# Design review: a minibinder against a Hexamita inflata EF hand protein

The target is an EF hand domain-containing protein from Hexamita inflata.

Target sequence: MLSTADTITYRYVFNELDYQQKGSLSLQQLQQALQSLDIALNQDQLNRILRTIDRNNDNQIQFNEFCQLLYICNYADPTDPIQVLFFAADENFNGKVDKQELYTLFKKLNITVNTVDVDRLFKKFGQEELTYIQFKELINKLK

Starting binder sequence: MRRRFLRRRRRLRRALRELGENPSREAFREFIRVLREVFIDFLAAFGGEEFQELLEELDGRRRRR

Co-folded model of the target and the binder:
Amino acid sequence: MLSTADTITYRYVFNELDYQQKGSLSLQQLQQALQSLDIALNQDQLNRILRTIDRNNDNQIQFNEFCQLLYICNYADPTDPIQVLFFAADENFNGKVDKQELYTLFKKLNITVNTVDVDRLFKKFGQEELTYIQFKELINKLK
Amino acid sequence: MRRRFLRRRRRLRRALRELGENPSREAFREFIRVLREVFIDFLAAFGGEEFQELLEELDGRRRRR
């Protein structure tokens, strides 16, 4: 779903925000950059989004995490929390979520999951990657 | 609510395409303006009770034994 042309443009945007050329954006730098564009953001809301996309949990936003945020903004319905989780989990941007991506998402959210239950559900679907409909069914069964 | 989301998504994609075709400070500023509108909706969703309730329900499952 994420094209090469989109990635080049996302790189341009990221580089403009990363004016110190550090290769990553701290939460403070992101707030400062967005404030310079008249965007006021609540710090707790930023922390929640960062925890959802921060793959290495270091409070820095790397380029791939920035791409993840834009992917969520571009495709997810903000009134559907399961759909937001789906696009947050889809780290390779292909419109499907595999088992590793699911575990990575839950780790970021500090959610402990029963791996036996997850393995059983993936075997039931007979697929290595889940569509959104299958992902929604899995989430509802894990609740 | 879904109709607004679809319109905002279309505007975001158009602004992204225009920035990619003609990178400039003006195109960058316009893309960020449109992104802000979309992002505010997601900030509200992440802070909303529905999202928090979902996370709590998922976390509670570890107590099955």

All structures and outcomes here are predictions from a model, and none has been checked by experiment.

## The binder's central helix and connecting loops

The first design, Asp59Thr, performs on a par with the starting binder in silico. The binder's loop residue Asp59 only grazes target Asn110 and Ile111, whereas threonine, with its methyl group, rests against Ile111. The closer contact brings no evident benefit, and the start remains the running best.

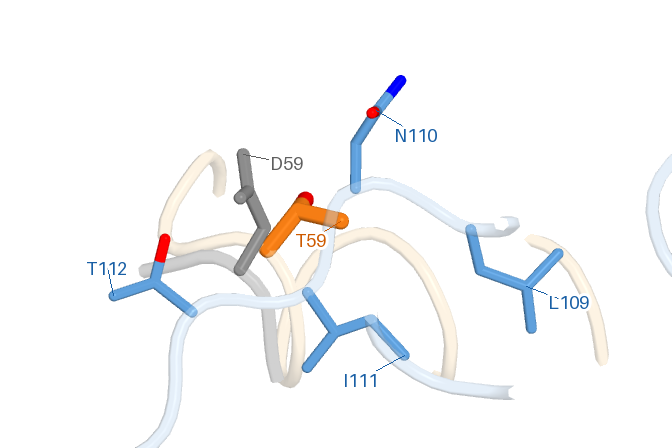
Asp59Thr beside target Asn110 and Ile111, with the old side chain in gray, the new one in orange and target residues in blue. The close-ups each come from a single predicted structure, whose polar contacts are dashed; the text follows the consensus of the predictions, so the two can differ.

Phe46Arg + Leu58Ala underperforms the running best in silico. Binder Phe46 originally lies against target Ile49 and Val84, and binder Leu58 against target Ile111, Leu142 and Lys143. The mutant cannot be placed reliably, so its contacts are unknown. Adding a charge to one greasy patch and stripping bulk from another are both plausible costs.

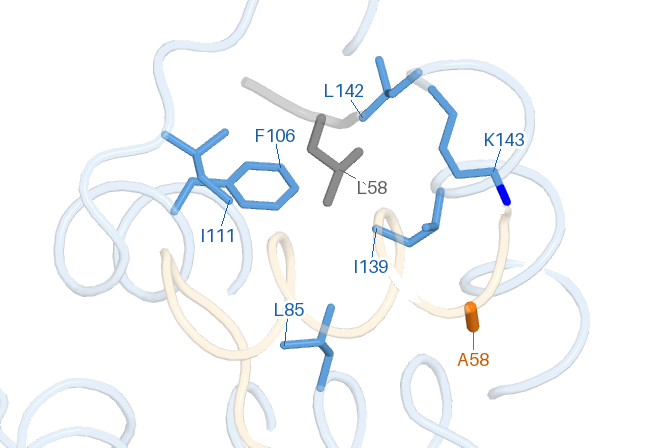
Leu58Ala, overlaid on the earlier design's pose, near target Ile111, Leu142 and Lys143.

With Leu19Val + Phe39Leu, the computed result is about unchanged, and neither mutation is kept. Valine preserves the contacts with target Thr9 and Tyr12. Leucine at binder position 39 holds on to target Leu69 but trades target Leu41, Leu46 and Ile49 for Leu34 and Cys73. This hydrophobic surface seems able to accommodate a smaller nonpolar residue, although new polar contacts from binder Arg2 and Arg9 could mask a cost.

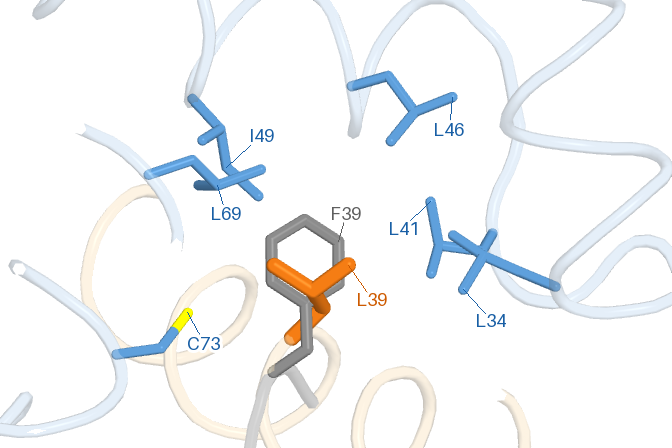
Phe39Leu among target Leu34, Leu41, Leu46, Ile49, Leu69 and Cys73.

Pro23Met + Glu50Met roughly ties the running best in silico and is set aside. Binder Met23 meets target Tyr12, as proline does, and binder Met50 turns a glancing approach to target Pro81 into a firmer one. Elsewhere, contacts with target Asp6 and Leu37 disappear, so gains and losses may cancel.

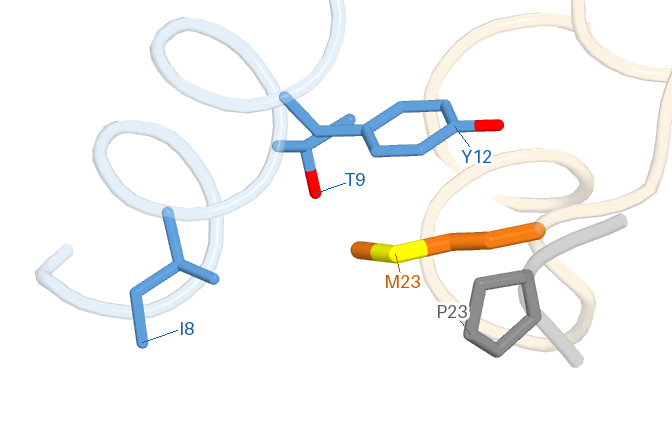
Pro23Met next to target Ile8, Thr9 and Tyr12.

The design with Arg2Gln + Phe51Asn underperforms in silico. Binder Arg2 only brushes target Asp77, while binder Phe51 covers target Pro81 and Leu85. The mutant has no dependable modelled placement. Putting a small amide on a nonpolar patch makes Phe51Asn the likelier culprit, but that is an inference from the old contacts.

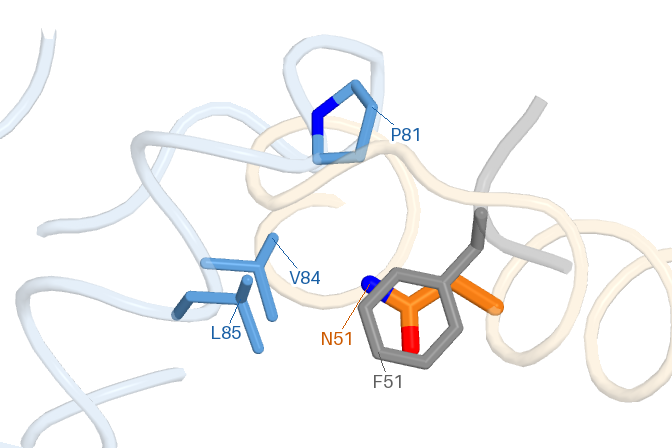
Phe51Asn, overlaid on the earlier design's pose, near target Pro81, Val84 and Leu85.

Pro23Arg outperforms the start in silico and becomes the running best. Arginine still leans on target Tyr12, and binder Arg2 gains a salt bridge to target Asp77. Proline, methionine and arginine all reach the same tyrosine, so that contact alone does not explain the gain. Arginine may suit the site because it can lie along an aromatic ring while keeping its charge in water.

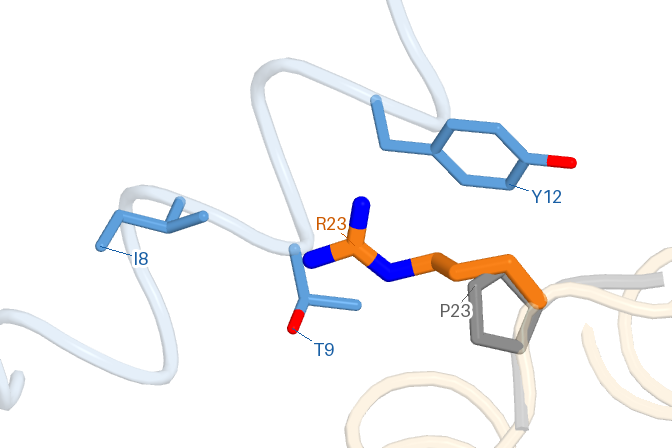
Pro23Arg next to target Ile8, Thr9 and Tyr12.

## The target's nonpolar patches around Ile49 and Pro81

On the Arg23 background, Leu16Met + Phe39Tyr makes little computed difference and is not retained. Binder Met16 stays against target Thr9 and Tyr10 but leaves Asp6. Binder Tyr39 keeps target Ile49 and Leu69 while losing Leu34 and Leu46. The added hydroxyl appears tolerable, perhaps because the ring still supplies a nonpolar face.

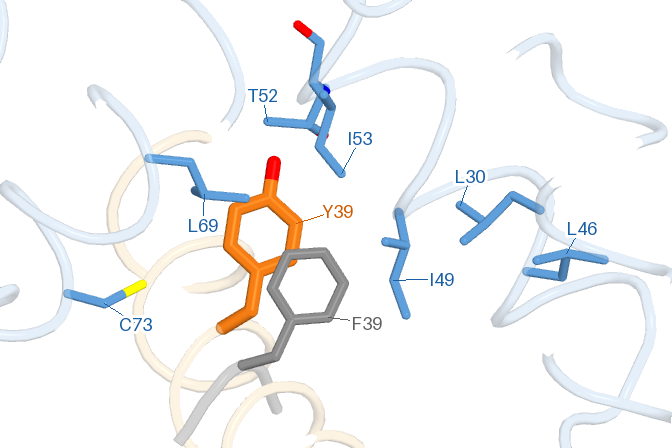
Phe39Tyr near target Leu46, Ile49, Thr52 and Leu69.

Arg2Asn + Phe46Met outperforms the running best in silico, and both mutations carry forward. Binder Asn2 gives up the salt bridge to target Asp77, but binder Met1 now reaches that aspartate and binder Arg9 gains a hydrogen bond to the backbone of target Asn74. At position 46, the flexible methionine touches target Thr52 instead of Ile49 and Val84. The benefit may come from a resettling of the interface, and neither mutation can take sole credit.

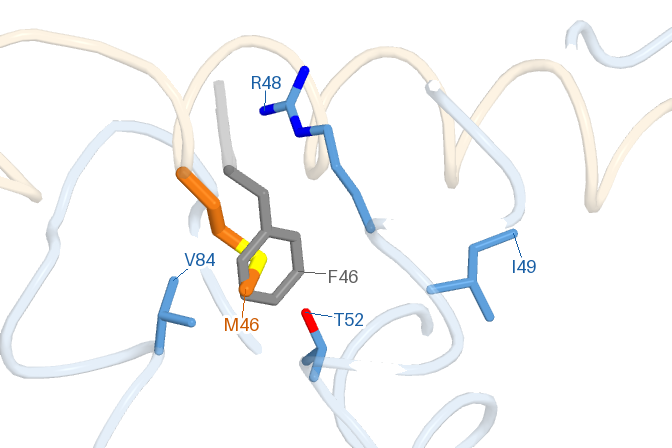
Phe46Met near target Arg48, Ile49, Thr52 and Val84.

The single mutation Leu54Gln underperforms by a wide margin in silico. In the binder's third helix, Leu54 nestles among target Pro81, Ile82, Leu85 and Lys143. Glutamine keeps Pro81 and hydrogen bonds to Lys143, but loses Ile82 and Leu85. The new bond apparently cannot repay the lost hydrophobic contact, so leucine stays.

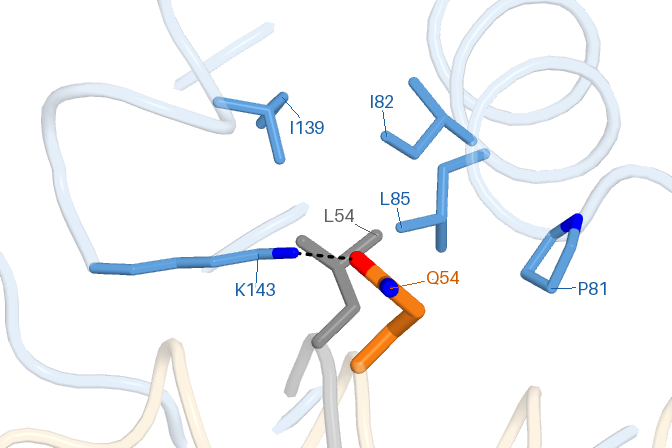
Leu54Gln among target Pro81, Ile82, Leu85 and Lys143.

## The target's loops and first helix

Met1Leu + Arg25His underperforms the running best in silico. Binder Met1 touches target Asp77, and binder Arg25 hydrogen bonds to the backbone of target Ser36; neither replacement makes a lasting contact. The salt bridge from binder Arg29 to target Asp38 also goes. Histidine may lack arginine's reach, though either mutation could be responsible.

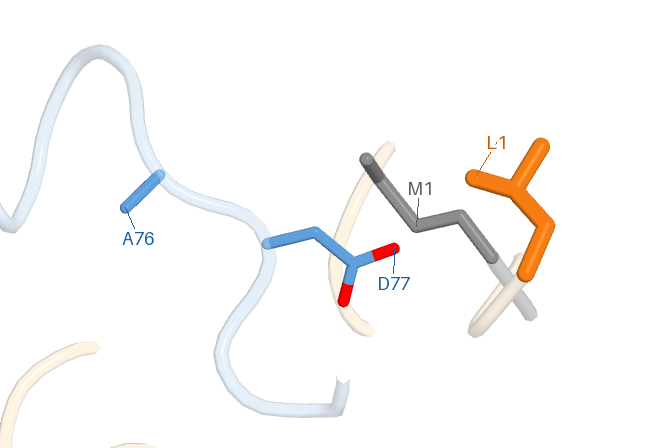
Met1Leu beside target Ala76 and Asp77.

In silico, Arg36Asp + Glu50Asp underperforms as well. Binder Arg36 runs along target Ile39, Ala40 and Leu41 and hydrogen bonds to the Ala40 backbone, while aspartate retains only Leu41. The shortened binder residue 50 scarcely reaches target Pro81. A negative charge at position 36 may be unwelcome beside the loop bearing target Asp38, but the paired mutations leave this unresolved.

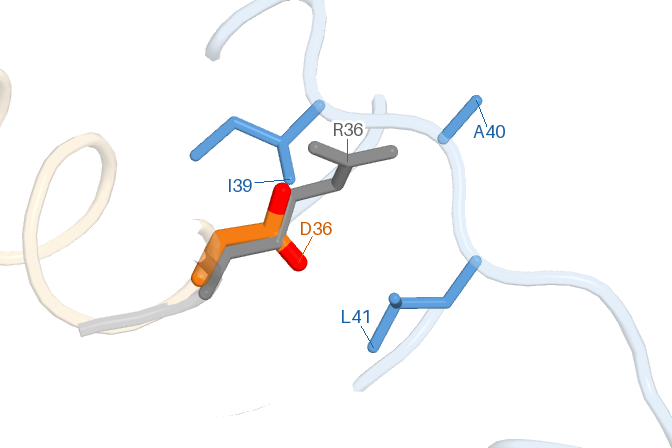
Arg36Asp along target Ile39, Ala40 and Leu41.

Met1Phe + Met46Thr heavily underperforms the running best in silico. Binder Phe1 loses the contact with target Asp77, and binder Thr46 meets target Ile49 instead of Thr52. Several interactions with target Ser36, Leu37 and Asp38 vanish too. Threonine is short, branched and less favorable in a helix than methionine, which might unsettle the central helix, although its effect is not isolated.

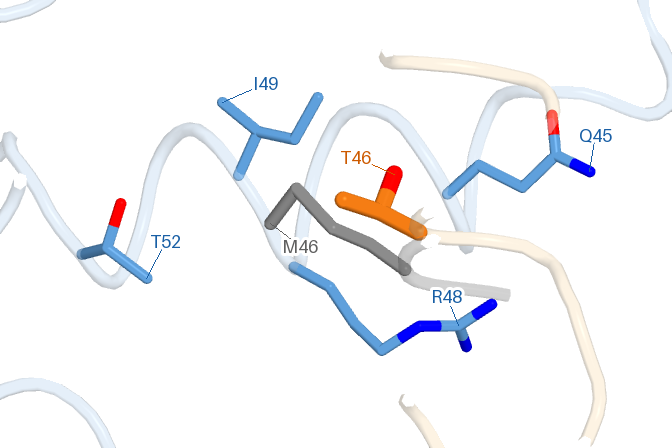
Met46Thr near target Gln45, Arg48, Ile49 and Thr52.

The pair Leu16Gln + Arg36Ser outperforms in silico and becomes the running best. Binder Leu16, in the first helix, offers only nonpolar contact to target Asp6, Thr9 and Tyr10. Glutamine stays against Tyr10 and hydrogen bonds to target Asp6, Tyr10 and Asn74. Binder Ser36 keeps only target Leu41, as aspartate does, but without the charge. An amide that both donates and accepts hydrogen bonds suits the polar site, making Gln16 the more plausible contributor, though it is never tested alone.

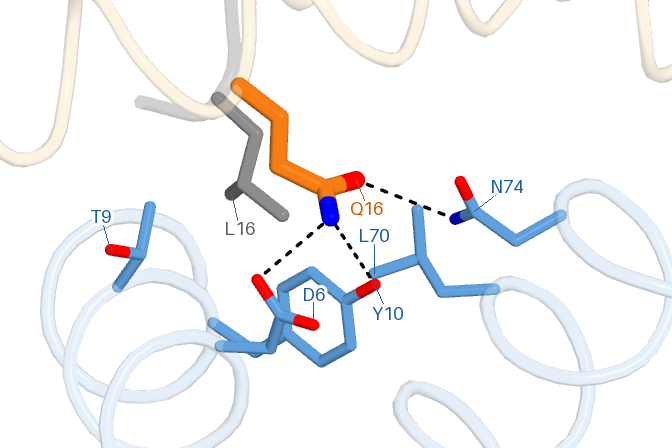
Leu16Gln among target Asp6, Thr9, Tyr10 and Asn74.

## The binder's phenylalanines near target Val84 and Cys73

Phe51Tyr comes out level with the running best in silico and is not adopted. The tyrosine ring remains on target Pro81 and Leu85 but loses Val84, while binder Arg61 picks up target Asn110 and Thr112. Alongside the earlier asparagine design, this suggests that either aromatic ring serves at position 51.

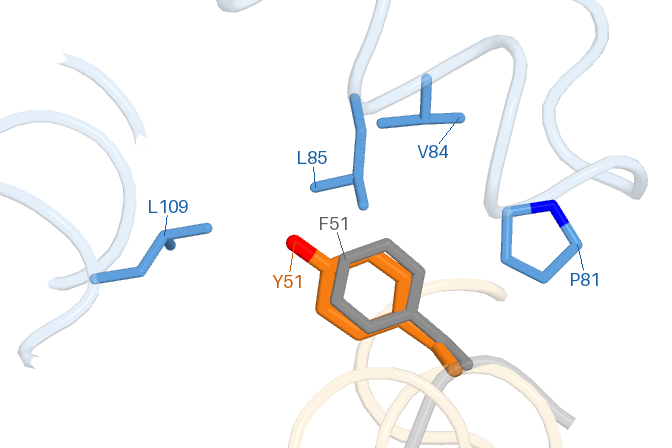
Phe51Tyr against target Pro81, Val84 and Leu85.

With Phe42Tyr + Glu57Arg, the design underperforms in silico. Binder Tyr42 preserves the ring's contacts and adds hydrogen bonds to the backbone of target Ile72 and Ala76. Binder Arg57 bonds to the backbone of target Ile139 but forfeits the salt bridge to target Lys143, placing like charges together. That reversal, or the cost of burying a hydroxyl, may outweigh the new bonds.

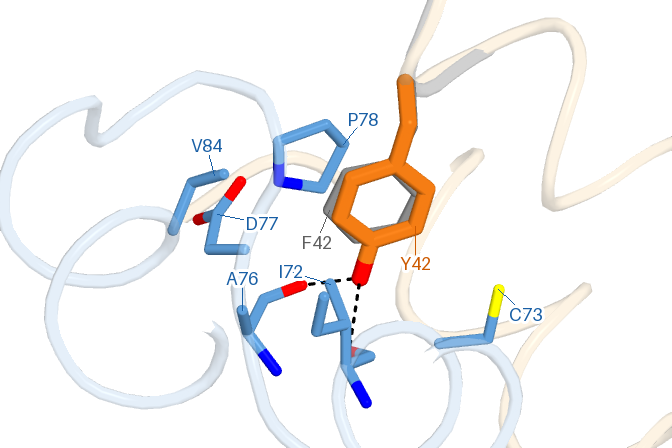
Phe42Tyr among target Ile72, Cys73, Ala76, Pro78 and Val84.

Phe39Lys + Phe42Tyr underperforms the running best severely in silico. Binder Tyr42 makes the same backbone bonds, now without touching target Val84. Binder Lys39 lies against target Ile49 and Leu69 but loses Thr52 and Cys73. Since the preceding design shares Tyr42 and suffers less, a charge among these hydrophobic residues is the likely extra cost.

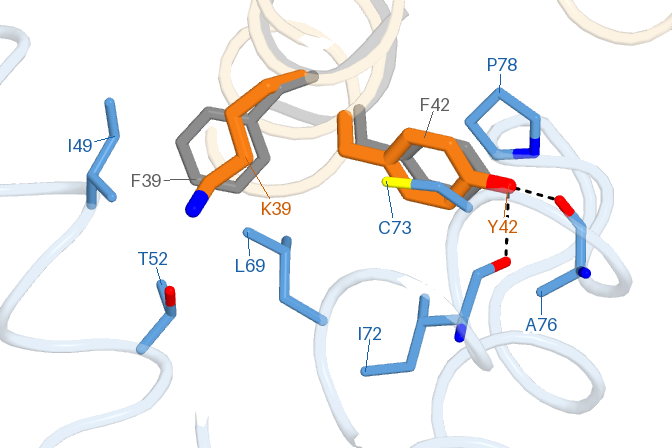
Phe39Lys + Phe42Tyr near target Ile49, Leu69, Ile72, Cys73 and Ala76.

## The whole interface

The best design overall carries Arg2Asn + Leu16Gln + Pro23Arg + Arg36Ser + Phe46Met. It far outperforms the start in silico, and its interface is predicted with confidence.

Final binder sequence: MNRRFLRRRRRLRRAQRELGENRSREAFREFIRVLSEVFIDFLAAMGGEEFQELLEELDGRRRRR

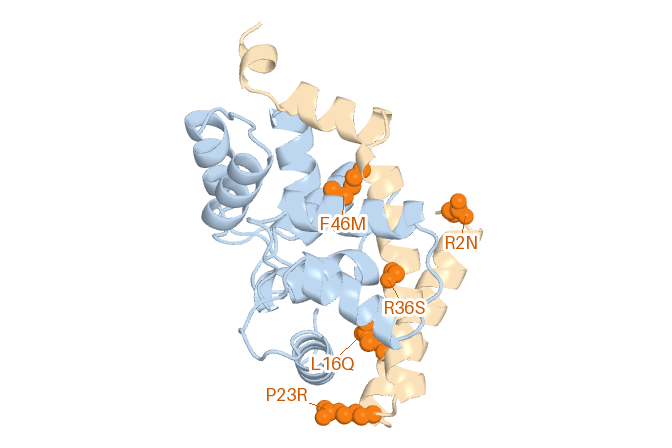
The final complex, with the target in pale blue, the binder in pale orange and side chains that differ from the start as orange spheres.

The predictions favor a binder with a broad hydrophobic face. On its central helix, Phe28 covers target Val13, Leu17 and Leu37, Phe39 covers target Ile49 and Leu69, and Phe42 covers target Ile72, Cys73 and Pro78. Position 39 appears to accept leucine or tyrosine, while position 42 is best left as phenylalanine. On the third helix, the preference is for an aromatic residue at 51 and leucine at 54, against target Pro81 and Leu85, and for leucine at 58, against target Ile111 and Leu142.

Polar binder residues are favored where they have suitable partners: Gln16 among target Asp6, Tyr10 and Asn74, Arg23 on target Tyr12, and probably Glu57 opposite target Lys143. Binder Asn2, Ser36 and Met46 arrive in paired mutations, and only Ser36 keeps a steady final contact, so their individual value is uncertain.

The clearest thing to avoid is a polar replacement for binder Leu54. Paired mutations also argue against lysine at 39, arginine or threonine at 46, asparagine at 51, alanine at 58, and charge reversal at 36 or 57. In these models, new hydrogen bonds seem to pay at an already polar site, but not when they displace hydrophobic contact.